# An antibody Fv against a Paracoccus YHS domain protein

A lysine on a helix near the C-terminus marks this site on the YHS domain-containing protein from Paracoccus. Methionine, alanine and isoleucine side chains lie beside it, with more basic residues around them.

Target sequence: MFDTRLKTLALAVLIALPLPALARDWALGGYDPVAYVTQNRAVAGRADVVTTWRGREYHFASEEHRALFEANPRAYTPGFDGLCVVALTEGRSEPGDPQQFLTIGQRVYFAGSASRKQTLASHPRELLMKAKAMWIKIKP

Starting Fv: VH: QVQLVQSGAEVKKPGSSVKVSCKASGYTFTNSFIHWVRQAPGQGLEWIGVIVLINGYAAYNQKFKGRATITADKSTSTAYMELSSLRSEDTAVYYCARIDLLSDDDSYGFDVWGQGTLVTVSS VL: QIQLTQSPSSLSASVGDRVTITCSASSSVSYLYWYQQKPGKAPKAWIYKTSNLESGVPSRFSGSGSGTDYTLTISSLQPEDFATYYCQQQRKLPTTFGGGTKVEIK

A model of the two together, with the target as the first chain:
Amino acid sequence: MFDTRLKTLALAVLIALPLPALARDWALGGYDPVAYVTQNRAVAGRADVVTTWRGREYHFASEEHRALFEANPRAYTPGFDGLCVVALTEGRSEPGDPQQFLTIGQRVYFAGSASRKQTLASHPRELLMKAKAMWIKIKP
Amino acid sequence: QVQLVQSGAEVKKPGSSVKVSCKASGYTFTNSFIHWVRQAPGQGLEWIGVIVLINGYAAYNQKFKGRATITADKSTSTAYMELSSLRSEDTAVYYCARIDLLSDDDSYGFDVWGQGTLVTVSS
Amino acid sequence: QIQLTQSPSSLSASVGDRVTITCSASSSVSYLYWYQQKPGKAPKAWIYKTSNLESGVPSRFSGSGSGTDYTLTISSLQPEDFATYYCQQQRKLPTTFGGGTKVEIK
């Protein structure tokens, strides 16, 4: 819903806004990166609470969450640049779904689907270890 | 305690090969990467390559262009680095170092180093 | 490959001085790692992920930076801090090191 509405809104308004501003994607599909860690939930960020980090716009449910992120962005961004962990263990670079996540050891990790989330949840230590081993080969 | 213990110093002639060993203890060997780094006398640190022990993947600095071979024997928890076609410029202390895969999913620091192996290449 | 330039290459300072070592990357890196090496010894892990002190590292050491520019700071230099310090990037293979900064105590 959010990504579809954002893409539709961005396309519908593209002529009325400066093109560089409309070219930016919302990081994590607009979900608040801090809420994964502090609340163990996928919480939608607000359009008016935003920070740009490494060329991506991050949106937050509160000013407090934005402040936490700005103080330490790496603590709140998903592991493996948000790739699906299970796909990464298989040697593939596939995007994770921001709504299909696990918080493990104070870090958020994404899966590409509910099924892959279940796979990650069943063997989290083994799969994270394999993903880390694969990551050195392909990390940008 | 976690240790990497390397084989002893070697004196080699140009054109020959050397194989340095690195024996790991105090942890599960396959839960690590083993990197190889060298240091010429009075110089800085130069990366040679890595072996990822869980799957056997190895990667090398292109500078060594087929002269370096990194292997491991899981049954003895030992990594090896072989350097062939030795030149005087290869005189250095050779270090192994590990990355622990279990401690921090986001850290690639070399947390434990071997004591170093001096390889001297002279005619 | 990402080149790391450390500055200064050497310095001499008195006990109690504040010492700052810089490491500049030719392109953006995610984290920087620091190692301490004393003469005749292997390097030791000192600072990981830019700012985290390894176990046993005195609190007078700190690390900071982002993007291409990173620093290691010793707030009050002690005699045991005589060593060469190396920065390292792990953003891309080949992993690379700075040229080192030799710290000498007057």

Every structure and binding effect described here comes from computation, and none from measurement. Binder residues carry H: or L: for the heavy or light chain, and target residues have no prefix. Numbering is sequential along each chain and follows no antibody scheme. Each mutant is built from and compared with the reference, the best design so far.

## The helix face and CDR-H2

The first mutant is H:F33S + H:V52P + H:S103G + L:Q90Y. In the starting design, H:Phe33 in CDR-H1 lies against Lys132, Ala133 and Ile136, and H:Val52 in CDR-H2 meets Ala133. H:Ser103 in CDR-H3 has no lasting contact, while the backbone of L:Gln90 in CDR-L3 hydrogen-bonds to Lys139.

The result is a large predicted gain, and this mutant becomes the reference. H:Ser33 only grazes Ile136, H:Pro52 covers Ala133, Ile136 and Lys137, and H:Gly103 stays clear. L:Tyr90 rests on Ile136 and hydrogen-bonds to its backbone, while H:Ile54 reaches Lys130. Removing the phenyl ring may let CDR-H2 settle closer to the helix, although no single change can be credited.

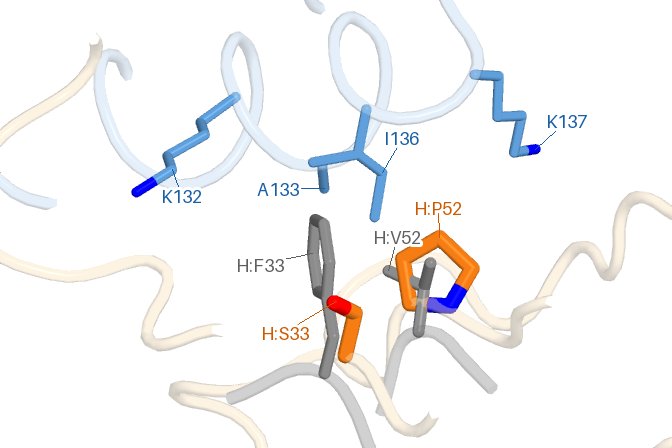
H:V52P and H:F33S beside Lys132, Ala133, Ile136 and Lys137, with old side chains gray, new ones orange and target residues blue. Each close-up shows one of several predicted models, with close polar atoms joined by dashes; only those that persist from model to model count as bonds in the text.

H:P52A + H:I54N alters that proline over Ala133, Ile136 and Lys137, along with the isoleucine against Met129 and Lys130. It comes out far behind in the prediction, with no reliable placement on the target. A smaller residue and a polar one plausibly leave too little nonpolar surface to cover the helix.

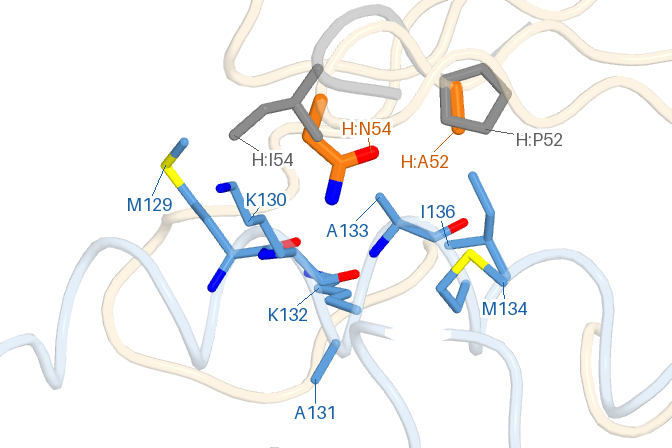
H:I54N and H:P52A, laid onto the reference pose, near Met129 through Met134 and Ile136.

H:P52V + H:S107D returns the same proline to valine and replaces a CDR-H3 serine whose backbone hydrogen-bonds to Lys132. A large predicted gain makes this the reference. H:Val52 touches Ala133 and Ile136, and H:Asp107 keeps the backbone bond. H:Tyr57 trades a backbone bond to Lys137 for packing against it. Extra negative charge near Lys132 is a likely benefit, but its effect cannot be separated from the valine's.

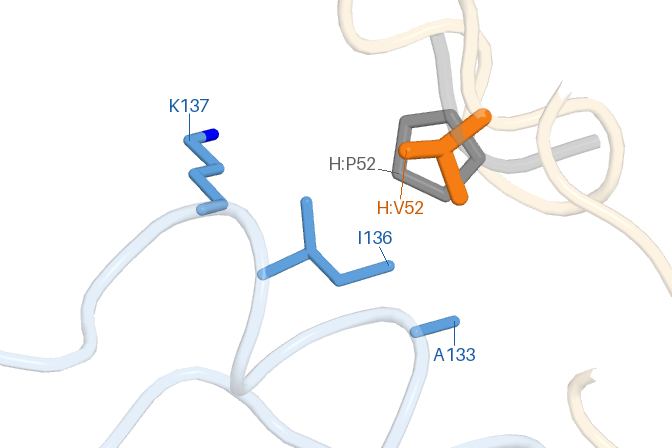
H:P52V next to Ala133, Ile136 and Lys137.

H:L53P changes a CDR-H2 leucine that makes no sustained contact. The mutant comes out ahead in the prediction and is carried forward as the reference. The proline also stays off the target, but H:Asn55 now hydrogen-bonds to the backbone of Ala133, and H:Leu101 regains a contact with Met129 seen in the starting design. Proline restricts the backbone, so it may hold the loop in a shape that suits its neighbours.

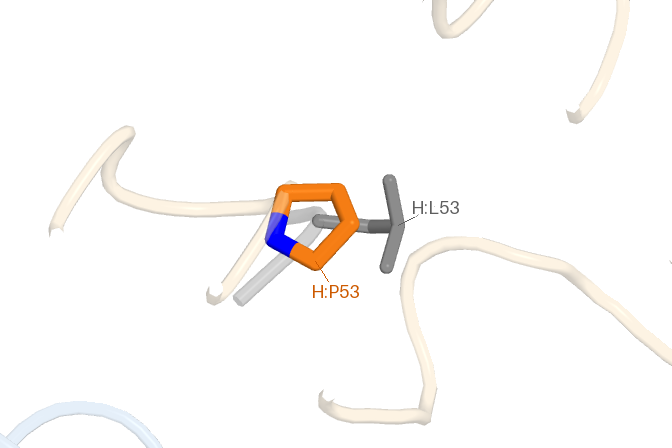
H:L53P, with no target residue near enough to be drawn.

## The arginine flank and the CDR1 loops

In H:D105G + L:S30R, the outgoing CDR-H3 aspartate forms a salt bridge with Arg107, lies against Phe80 and Tyr109, and hydrogen-bonds to the latter. The CDR-L1 serine bonds to Arg74 through its backbone.

The predicted loss is large, and the Fv shifts on the target. H:Gly105 offers only a backbone bond to Tyr109. L:Arg30 pairs with Asp81 and leans on Arg74, but brings its positive charge close to both Arg74 and Lys139. The lost bridge to Arg107 and the added repulsion could each contribute.

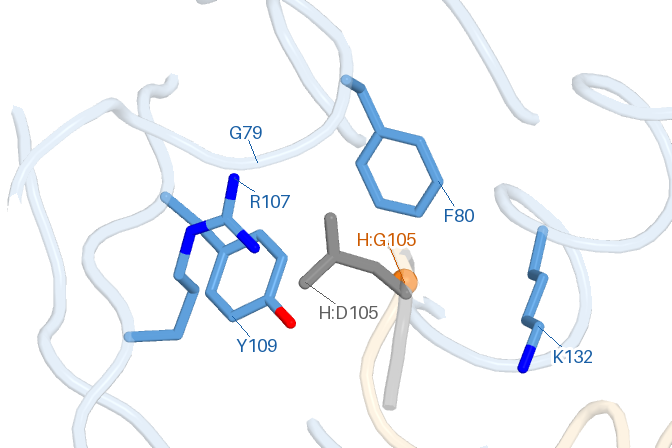
H:D105G among Gly79, Phe80, Arg107, Tyr109 and Lys132.

H:S33Y + H:G103M enlarges two small residues that just brush Ile136 and Lys132, respectively. In the prediction it falls far behind. H:Tyr33 meets Ala133 and Ile136 and bonds to the Lys132 backbone, while H:Met103 hardly engages. The pose moves, and CDR-H2 loses the contacts of H:Val52 with Ile136, H:Ile54 with Lys130 and H:Asn55 with Ala133. A ring at H:33 may displace the neighbouring loop, which would also fit the earlier removal of phenylalanine, though neither mutant isolates the position.

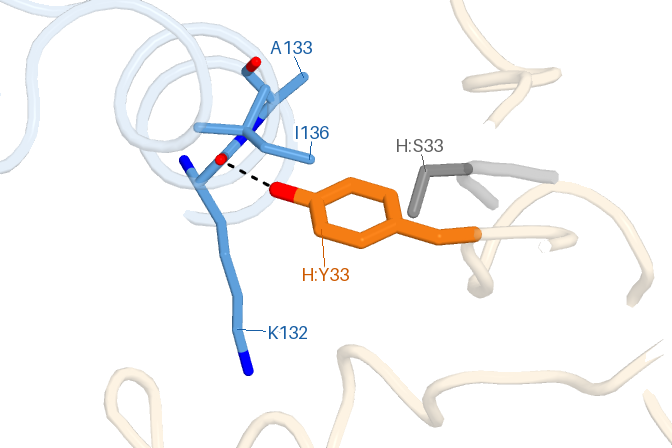
H:S33Y facing Lys132, Ala133 and Ile136.

## The edges of the helix patch

H:T30W replaces a CDR-H1 threonine in glancing contact with Met129. This gives a predicted loss. Tryptophan engages Met129 no more than threonine does, and the contacts do not explain the decline.

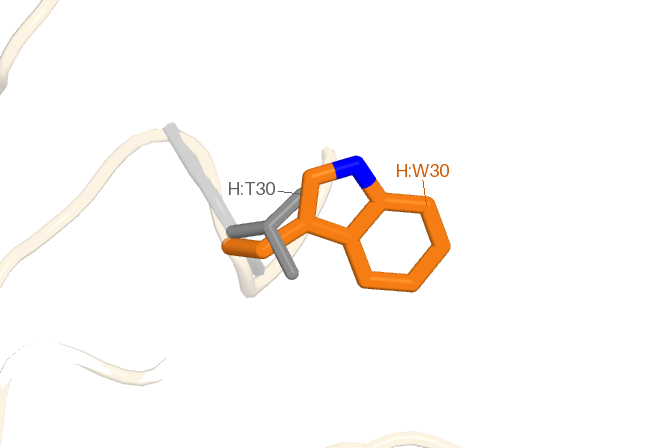
H:T30W, shown without target residues because none lies close enough.

H:Y57W exchanges the CDR-H2 tyrosine on Ile136 and Lys137 for a larger aromatic residue. The mutant comes out behind in the prediction. Tryptophan keeps both partners, but H:Val52 loses Ile136 and L:Ser30 loses its bond to Arg74. The wider ring may disturb how the rest of the Fv sits.

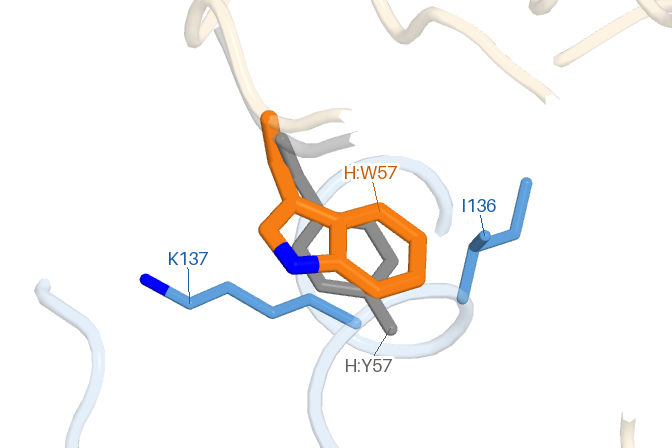
H:Y57W alongside Ile136 and Lys137.

## CDR-H3 and the surroundings of Lys132

H:I99Q puts an amide at the base of CDR-H3, where isoleucine only skims Lys132. A large predicted loss follows, and no dependable binding pose emerges. So light a contact hardly accounts for this; the isoleucine may instead support the loop through hydrophobic packing within the Fv.

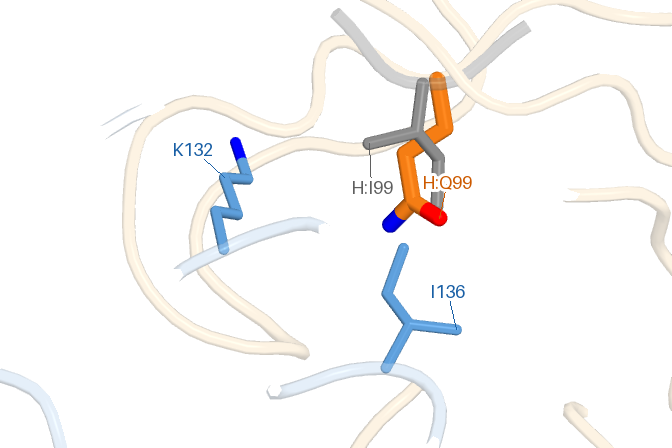
H:I99Q, overlaid on the reference pose, with Lys132 and Ile136.

H:Y57A + H:L101Q + H:D107N + H:G109I spans two loops. H:Tyr57 covers Ile136 and Lys137, H:Leu101 lies across Met129, Lys132 and Ala133, H:Asp107 bonds to Lys132 through its backbone, and H:Gly109 has no regular partner. The prediction puts this mutant far behind and leaves its placement uncertain. Reduced packing and a missing negative charge are plausible causes, as is crowding where the glycine sits in the reference.

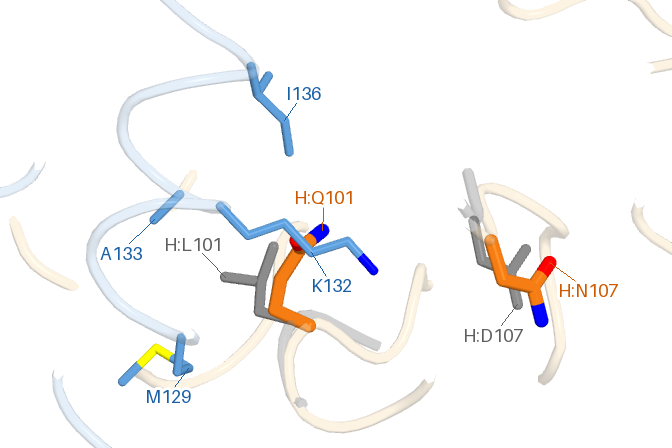
H:L101Q and H:D107N, placed on the reference pose, near Met129, Lys132, Ala133 and Ile136.

H:Y57N + H:I99R + H:L101S + L:S51D replaces the same helix-covering tyrosine and leucine, the isoleucine that skims Lys132, and a CDR-L2 serine with no persistent contact. It brings a large predicted loss, without a pose clear enough to read. Polar replacements probably strip the helix of its cover, and arginine, like glutamine, may be a poor substitute for the nonpolar H:Ile99.

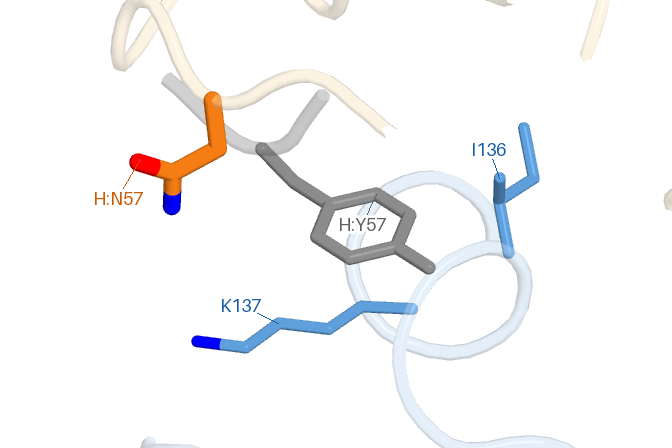
H:Y57N, superimposed on the reference pose, beside Ile136 and Lys137.

In H:G103S + H:D107S + H:D111S + L:E54V, the glycine that brushes Lys132 and the aspartate bonded to it both revert to serine. H:Asp111 in CDR-H3 and L:Glu54 in CDR-L2 have no stable target contacts.

This combination lands far behind in the prediction. The Fv moves, leaving H:Ser103 faintly touching Gln39 and the other new residues unengaged. H:Asp100 loses its bond to Lys132, H:Asn55 its bond to Ala133, and H:Leu101 its contact with Met129. Removing three acids may weaken attraction to this basic site, even where they make no direct contact.

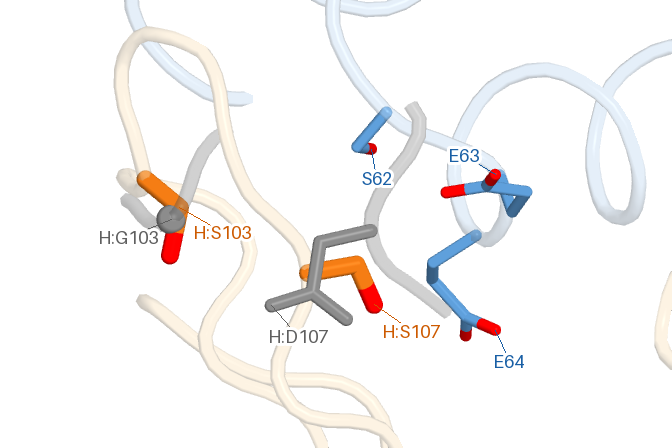
H:D107S and H:G103S, with the reference binder laid onto the new pose, near Ser62, Glu63 and Glu64.

H:D104R + H:D105K + L:Y31F + L:R91W involves both chains. H:Asp104 makes a backbone bond to Lys132, and H:Asp105 engages Phe80, Arg107 and Tyr109. L:Tyr31 rests against Arg74, while L:Arg91 sits near the similarly charged Arg54 and Lys139. The outcome is a large predicted loss, with no trustworthy pose. Reversing two charges beside Lys132 and Arg107 likely outweighs any relief from removing L:Arg91.

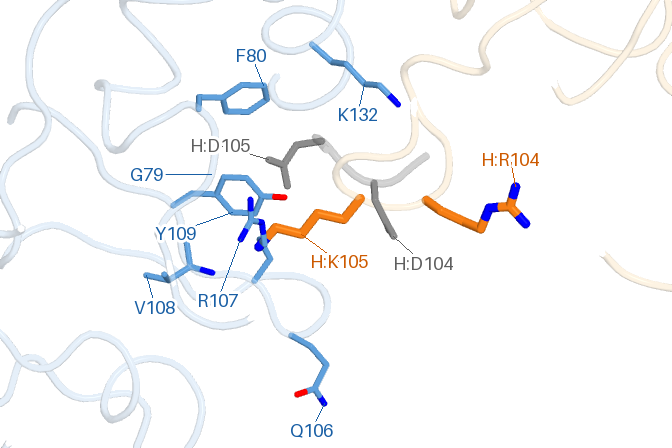
H:D105K and H:D104R, laid onto the reference pose, with target residues including Phe80, Arg107, Tyr109 and Lys132.

H:N55W + H:Y57E + H:L101Y + H:G103R changes the asparagine bonded to Ala133, the tyrosine on Ile136 and Lys137, the leucine across Met129, Lys132 and Ala133, and the glycine next to Lys132. It comes out far behind in the prediction and cannot be placed with confidence. Added bulk against the helix, a lost aromatic contact and a positive charge near Lys132 are all possible reasons.

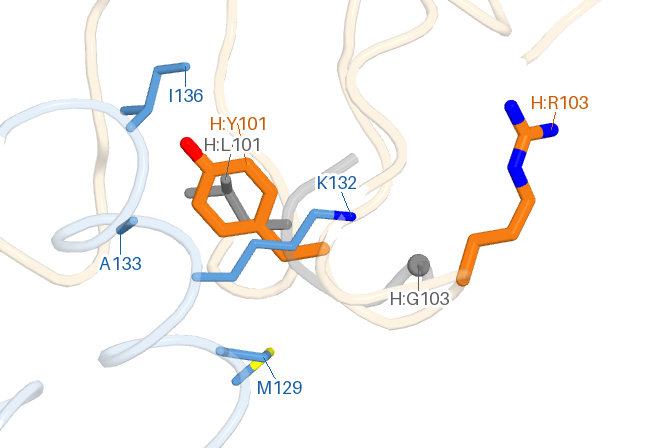
H:L101Y and H:G103R with Met129, Lys132, Ala133 and Ile136.

## The interface as a whole

The best design overall is the reference established by H:L53P. It carries H:F33S + H:L53P + H:S103G + H:S107D + L:Q90Y, has a confidently modelled interface, and shows a large predicted gain over the start.

Its sequence: VH: QVQLVQSGAEVKKPGSSVKVSCKASGYTFTNSSIHWVRQAPGQGLEWIGVIVPINGYAAYNQKFKGRATITADKSTSTAYMELSSLRSEDTAVYYCARIDLLGDDDDYGFDVWGQGTLVTVSS VL: QIQLTQSPSSLSASVGDRVTITCSASSSVSYLYWYQQKPGKAPKAWIYKTSNLESGVPSRFSGSGSGTDYTLTISSLQPEDFATYYCQQYRKLPTTFGGGTKVEIK

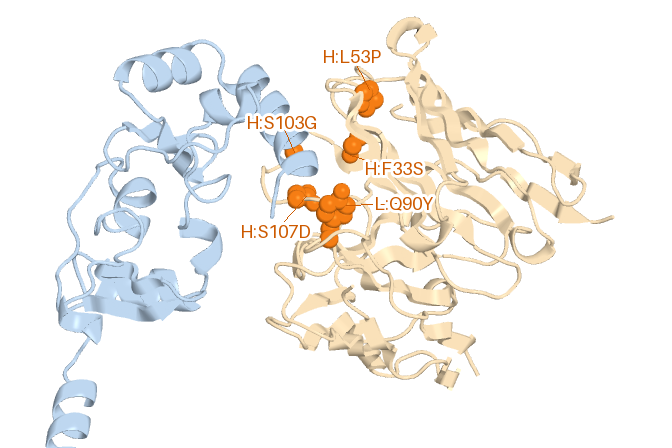
The whole final complex, with the target pale blue, the binder pale orange and side chains that differ from the start as orange spheres.

The predictions favor an acidic CDR-H3 around Lys132 and Arg107. The backbones of H:Asp100, H:Asp104 and H:Asp107 hold the lysine, while H:Asp105 and H:Asp106 form salt bridges with the arginine. Along the helix from Arg125 to Lys137, they favor aliphatic side chains at H:Val52, H:Ile54, H:Leu101 and H:Leu102, tyrosine over tryptophan at H:57, and a hydrogen bond from H:Asn55. In the light chain, L:Ser30 and L:Tyr31 meet Arg74.

Positions with little direct contact also matter: single changes support proline at H:53, isoleucine at H:99 and threonine over tryptophan at H:30. On the less direct evidence of combined changes, the predictions favor keeping H:33 and H:103 small, and avoiding polar replacements over the helix, fewer acids in CDR-H3, or new positive charge facing this already basic surface.